The surface that this binder covered was mostly helical, a patch of leucine, tyrosine, phenylalanine and other nonpolar side chains with charged residues around it. It belonged to the UPF0122 protein A6P36_03610, from an unclassified Candidatus Arthromitus. The binder was a 73-residue miniprotein that laid its second and third helices across the patch. Every structure and binding outcome here was predicted by computer, and none was measured in an experiment.

The target sequence: MDKKDLENRNQIILLIDVYGELLTEKQKRILELYFFDDLSLVEISKINNSSRQSILYSINKSIDQLKIFEEKMKILEKDRELKTKKEILLKKLSECLDYDSNCELYNFIENM

The starting binder: MSRRERYIRRIRAAMRGPVPSRKARYLAELLRLLLEEAEDDDDDDDDEFLDQLIRNFERFMARERRARRRRRR

In the starting model, the binder's L27, L30, L53 and F57 gathered around the target's L22, while its E37 and R63 formed salt bridges nearby. Each round altered the best design so far, which we will call the template.

## Round 1: E37V+F57I

We begin with a change on each contacting helix. The binder's E37 had rested against the target's K72 and formed a salt bridge with it, while its F57 had touched the target's L22.

The pair was expected to hurt binding and was dropped. The model could not place the variant reliably. Losing the charge pair or shrinking the aromatic side chain could each have been responsible.

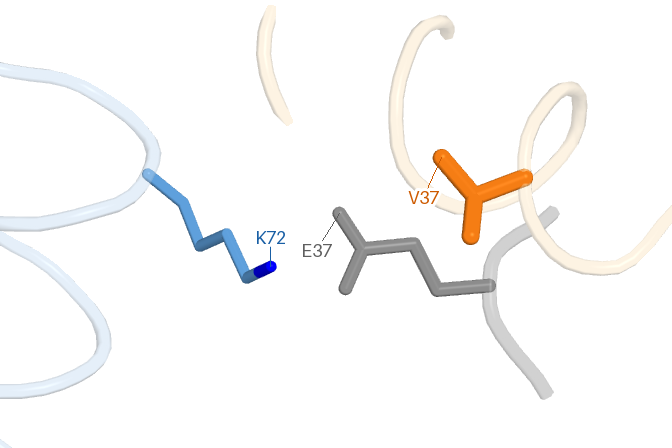
E37V beside the target's K72, with the old side chain in gray, the new one in orange and the target residue in blue. The close-ups each come from a single predicted structure, whose polar contacts are dashed; the discussion ignores those that don't recur across predictions.

## Round 2: N56Q

On the binder's third helix, N56 had touched the target's L22 and hydrogen-bonded to its backbone. Glutamine offered the same amide on a chain one carbon longer.

That extension was expected to hurt, and asparagine stayed. No dependable bound structure emerged. A backbone partner has little freedom to move, so the longer side chain may have overshot the hydrogen bond.

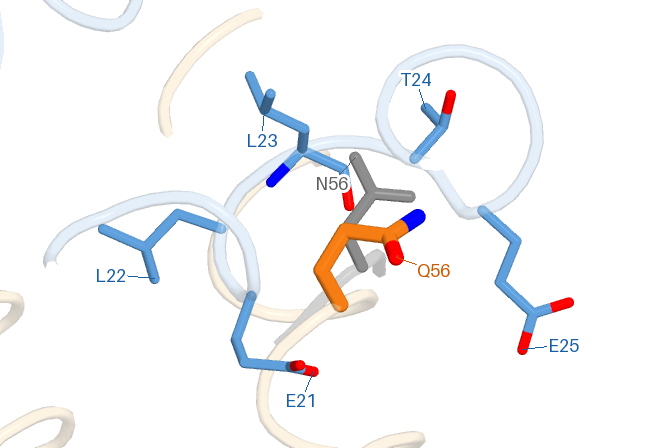
N56Q with the target's stretch from E21 to E25.

## Round 3: E37W

Here the binder's E37, the salt-bridge partner of the target's K72, became tryptophan.

The change was expected to hurt, leaving the template as it was. The variant's position on the target was uncertain. An aromatic ring can lie favorably against lysine, but both replacements of this glutamate had removed its negative charge, which suggested that the charge was useful.

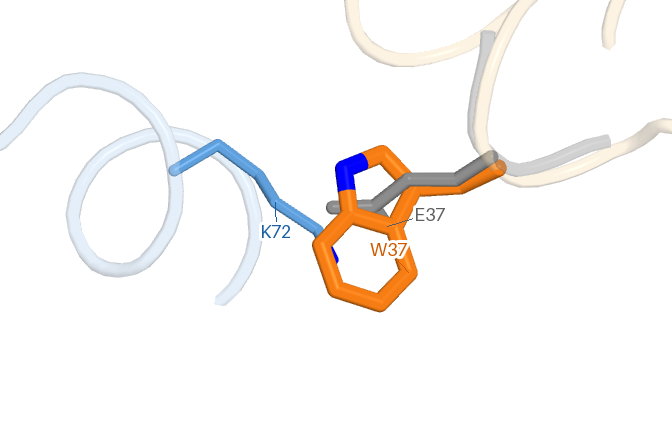
E37W near the target's K72, with the variant overlaid on the template's pose.

## Round 4: L30F

Now consider the middle of the interface, where the binder's L30 had nestled among the target's Y19, L22, F69, K72 and M73. It became phenylalanine.

This was expected to make little difference, so leucine was retained. The ring kept the target's L22, F69 and M73 but lost Y19 and K72. Elsewhere, the binder's K23 gained a salt bridge to the target's D17, and its L34 lost the target's F69. The binder's Y26 gave up the target's I75 and the V18 backbone bond, instead touching and hydrogen-bonding to Y19. Those gains and losses plausibly cancelled.

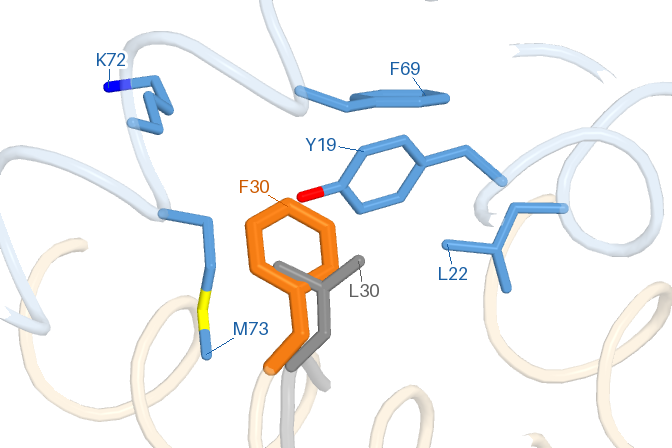
L30F among the target's Y19, L22, F69, K72 and M73, with the old binder overlaid on the new pose.

## Round 5: Y26I

On the binder's second helix, Y26 had leaned on the target's V18 and I75 and hydrogen-bonded to the V18 backbone. Isoleucine replaced it with a smaller, wholly nonpolar side chain.

The swap was expected to help greatly, and this design became the template. I26 touched only the target's I75, and the binder's L34 lost contact with the target's F69. The contacts alone did not explain the gain. Perhaps a compact hydrocarbon fitted here more easily than a large ring with a hydroxyl to accommodate.

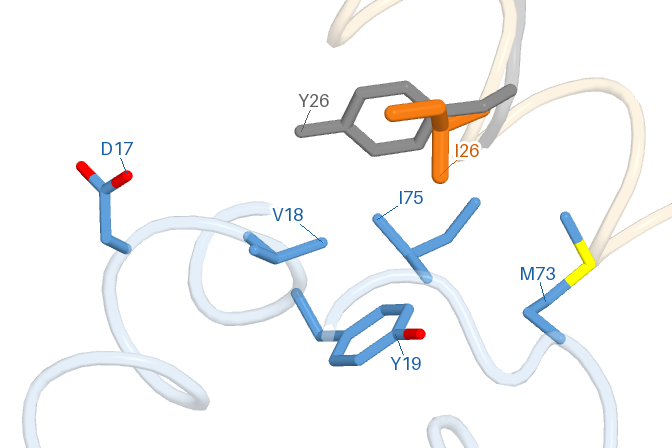
Y26I with the target's D17, V18, Y19, M73 and I75.

## Round 6: F60L

The binder's F60, on the third helix, had lain against the target's E21. Leucine kept the position nonpolar but removed the ring.

This was expected to hurt badly and was not kept. The prediction settled on no trustworthy complex. Glutamate has a nonpolar stretch beneath its charged tip, and a broad, flat ring may have covered that better than leucine could.

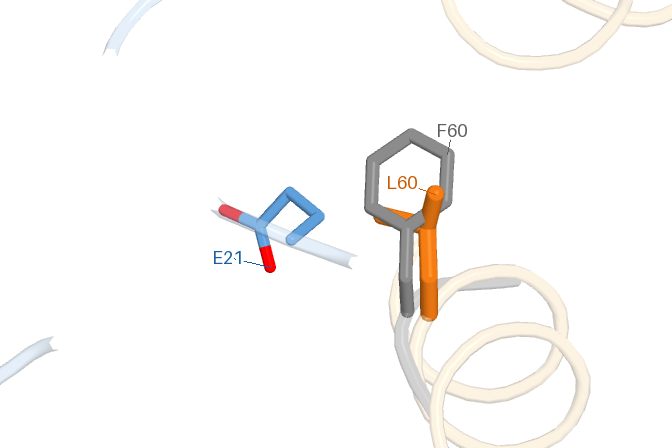
F60L next to the target's E21.

## Round 7: L31N+Q52G

In the template, the binder's L31 had touched the target's L22, and its Q52 had touched the target's T24, in a loop. They became asparagine and glycine.

Together they were expected to hurt severely, and both were discarded. There was no reliable structure from which to read new contacts. Asparagine put a polar group where nonpolar packing had been, while glycine removed a side chain and tends to loosen helices. Either could have done the damage.

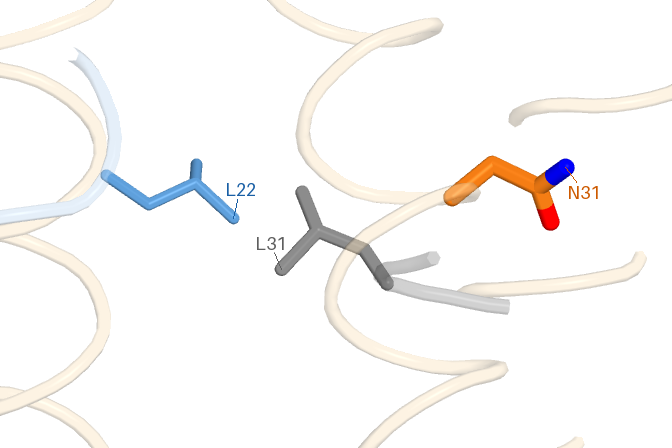
L31N by the target's L22, with the variant overlaid on the template's pose.

## Round 8: I26T

The binder's I26, which had rested on the target's I75, became threonine, similarly branched but smaller and bearing a hydroxyl.

Threonine was expected to hurt, so isoleucine remained. T26 still reached the target's I75, so the difference probably lay in the quality of that contact, with less hydrocarbon to bury and a polar group to satisfy.

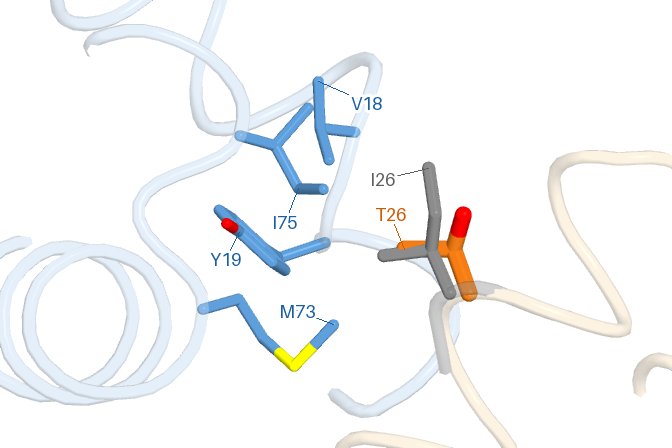
I26T with the target's V18, Y19, M73 and I75.

## Round 9: L31M

Next the binder's L31, a neighbor of the target's L22, was changed on its own to methionine, which is also nonpolar but unbranched.

The substitution was expected to hurt a great deal, and the template kept leucine. M31 still touched the target's L22, so the contacts offered no explanation. Leucine's shape may have fitted better, or better supported the binder's own fold.

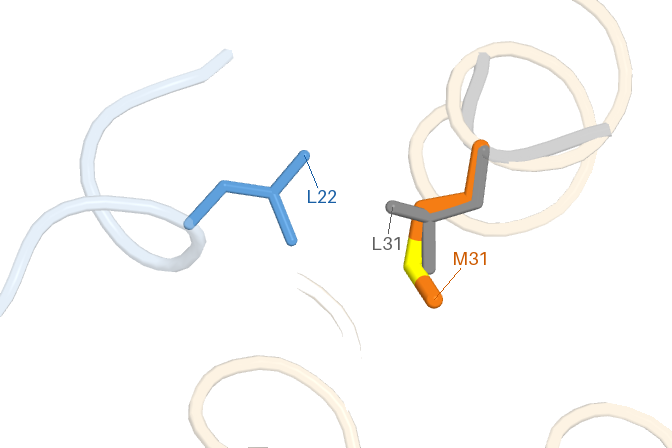
L31M beside the target's L22.

## Round 10: D47M+R73Q

The binder's D47 sat in the third helix and its R73 at the very end of the chain, and neither had made lasting contact with the target. They became methionine and glutamine.

This combination was expected to help, and both changes entered the template. The new residues made no persistent contact either, leaving the gain unexplained at the interface. An indirect effect was possible, since methionine favors helices more than aspartate does, but neither change was tested alone.

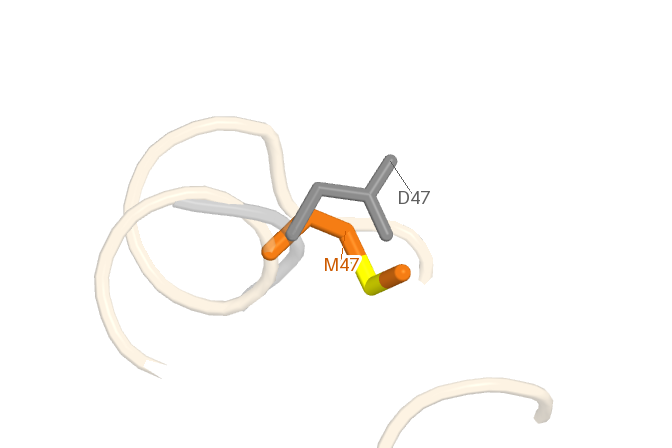
D47M on the binder, with no target residue near enough to be drawn.

## Round 11: L30V

We return to the binder's L30, still surrounded by the target's Y19, L22, F69, K72 and M73. Valine shortened it by one carbon.

That was expected to hurt substantially, and it was set aside. The model found no convincing way to seat the binder. Valine was probably too short to span a site that leucine and phenylalanine could both fill, and its branching near the backbone suits helices less well.

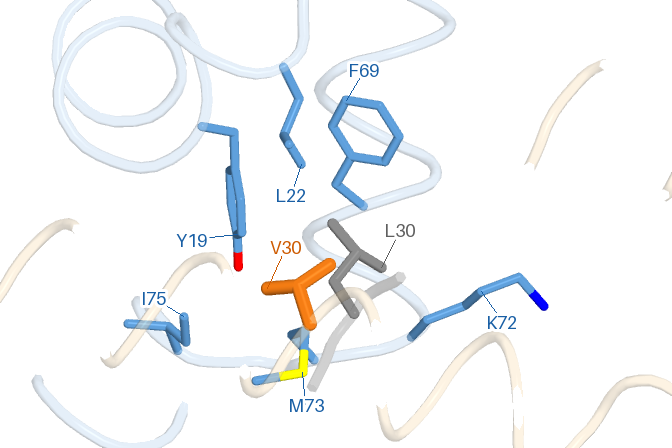
L30V among the target's Y19, L22, F69, K72, M73 and I75.

## Round 12: L30P

Proline then took the place of the binder's L30, which had linked the target's Y19 and L22 with its F69, K72 and M73.

It was expected to hurt heavily, so leucine stayed. The bound arrangement was unresolved. Proline lacks the backbone hydrogen that a helix needs for bonding, so it probably distorted the second helix as well as giving up leucine's reach.

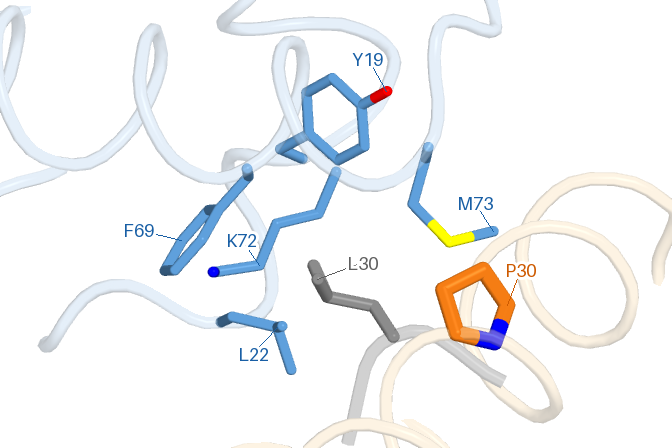
L30P with the target's Y19, L22, F69, K72 and M73, the variant overlaid on the template's pose.

## Round 13: I26Y

This round restored tyrosine at binder position 26, where isoleucine had touched the target's I75, now with M47 and Q73 present.

Going back was expected to hurt, and I26 was carried forward. Tyrosine touched the target's V18 and I75 and recovered its hydrogen bond to the V18 backbone. As in round 5, a compact nonpolar fit appeared to be worth more than the extra contacts.

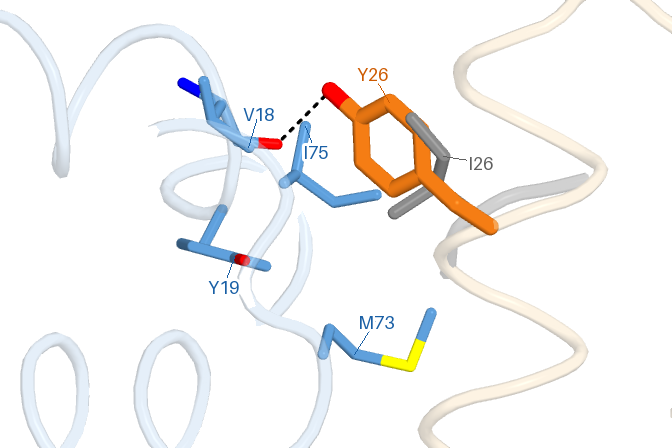
I26Y with the target's V18, Y19, M73 and I75.

## Round 14: R22M+L53I

The binder's R22 had formed a salt bridge with the target's D79, and its L53 had pressed against the target's L22 and F69. They became methionine and isoleucine.

These changes were expected to hurt considerably, and neither was adopted. M22 had no stable partner, and I53 only grazed the target's L22 and F69, although the binder's F49 now reached that F69. The lost salt bridge, the looser packing or both could have accounted for the result.

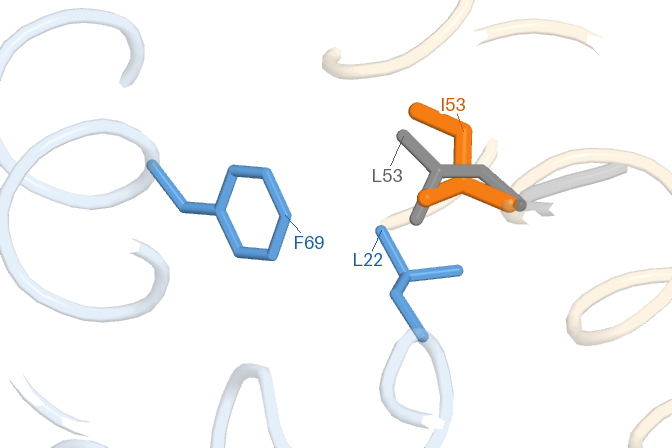
L53I facing the target's L22 and F69.

## Round 15: L34M

On the second helix, the binder's L34 had touched only the target's K72 in the template. It became the longer, more flexible methionine.

Methionine was expected to help here, and it joined the template. M34 kept the target's K72 and also reached F69, restoring a contact lost in round 5. The extra reach was the likely reason. Notice that the same substitution had gone the opposite way at binder position 31, where it found no new partner.

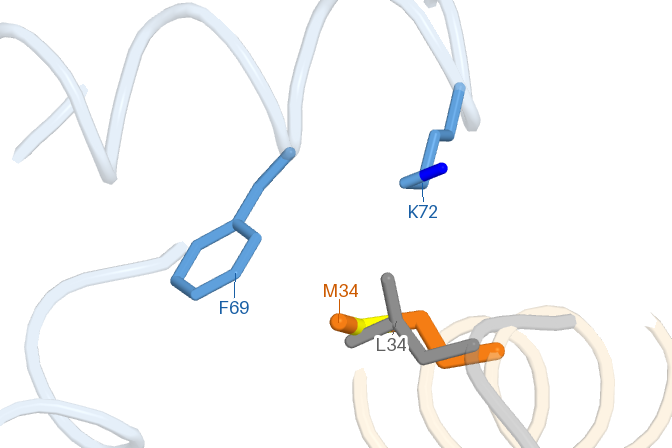
L34M beside the target's F69 and K72.

## Round 16: L27V+L53V

Valine replaced a leucine on each contacting helix. The binder's L27 had sat against the target's Y19 and L22, and its L53 against the target's L22 and F69.

The double change was expected to hurt sharply, and both leucines stayed. No credible placement was predicted. Shorter side chains may have left gaps around the target's L22, though their separate effects were unknown.

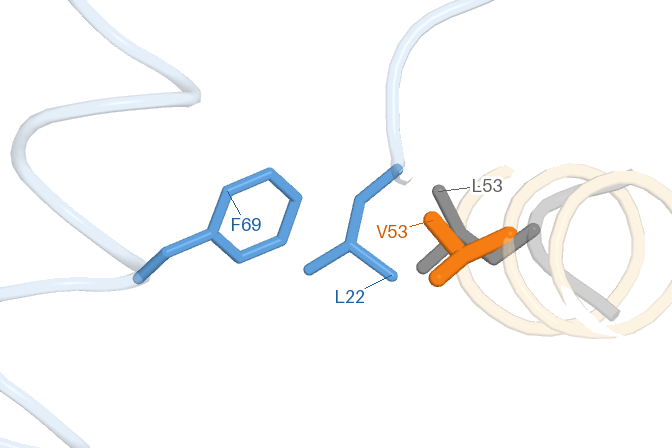
L53V near the target's L22 and F69.

## Round 17: F60R

The binder's F60, which had covered the target's E21, became arginine, bringing a positive charge to a position facing a negative one.

Arginine was expected to hurt greatly, and phenylalanine was kept. The modelled complex was too uncertain to show any salt bridge. Taken with F60L, this suggested that the ring's shape mattered more than either nonpolar character alone or a complementary charge.

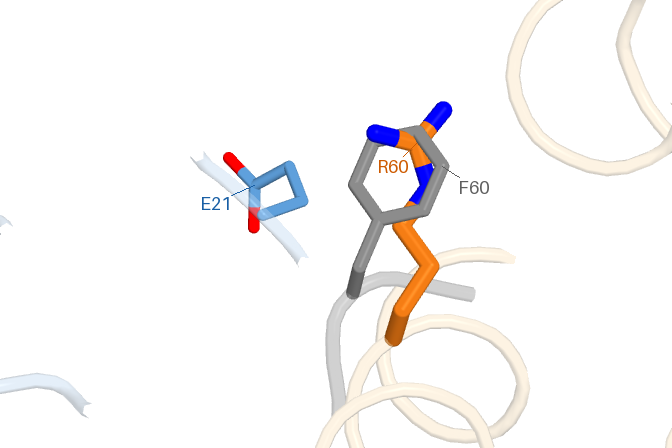
F60R next to the target's E21.

## Round 18: L30W

Tryptophan, the largest side chain, replaced the binder's L30 amid its contacts with the target's Y19, L22, F69, K72 and M73.

The change was expected to hurt severely, and the template stood. The binder could not be positioned with any certainty. With phenylalanine tolerated and valine apparently too small, the double ring probably exceeded the room available.

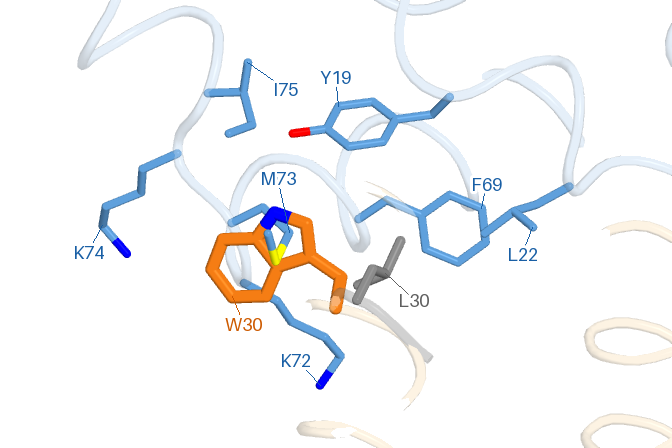
L30W among target residues including Y19, L22, F69, K72 and M73, with the variant overlaid on the template's pose.

## What the predictions favored

The best design overall came from round 15 and carried Y26I+L34M+D47M+R73Q. It was predicted to bind far better than the starting binder, and its interface was modelled with confidence.

Its sequence: MSRRERYIRRIRAAMRGPVPSRKARILAELLRLMLEEAEDDDDDDDMEFLDQLIRNFERFMARERRARRRRRQ

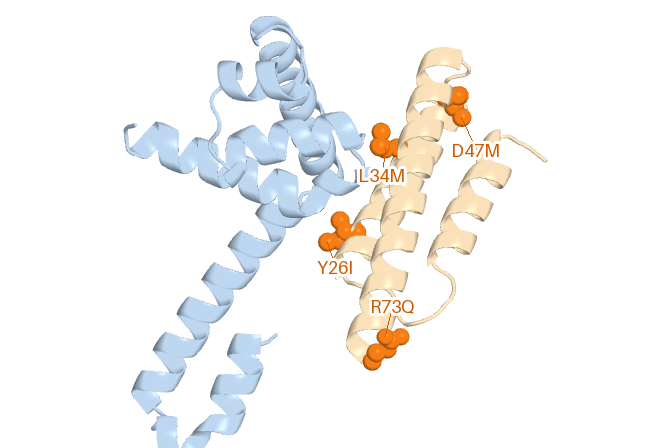
The whole final complex, with the target in pale blue, the binder in pale orange and the side chains that differ from the start as orange spheres.

So what did this target want? The predictions favored a closely fitted nonpolar core over its Y19, L22, F69 and M73. On the binder, that meant leucine at 30, with phenylalanine about equal, and leucine at 31. The binder's L27, L53 and F57 also belonged to this core, although they were changed only in pairs. Beside it, the predictions preferred compact isoleucine at 26, against the target's I75, and the longer methionine at 34, reaching the target's F69 and K72.

Around the edge, they favored an aromatic ring at binder position 60 over the target's E21, a short amide at 56 for the target's L22 backbone, and glutamate at 37 opposite the target's K72. The best design also had salt bridges from its R22 and R63 and a backbone hydrogen bond from its K23, none tested individually. Away from the interface, the binder's M47 and Q73 were favored as a pair.

The predictions argued against valine, proline or tryptophan at binder position 30, tyrosine or threonine at 26, and losing the ring at 60. They also gave reason to distrust seemingly mild swaps such as L31M and N56Q, because on this surface the exact length and shape of a side chain appeared to matter as much as its chemical class.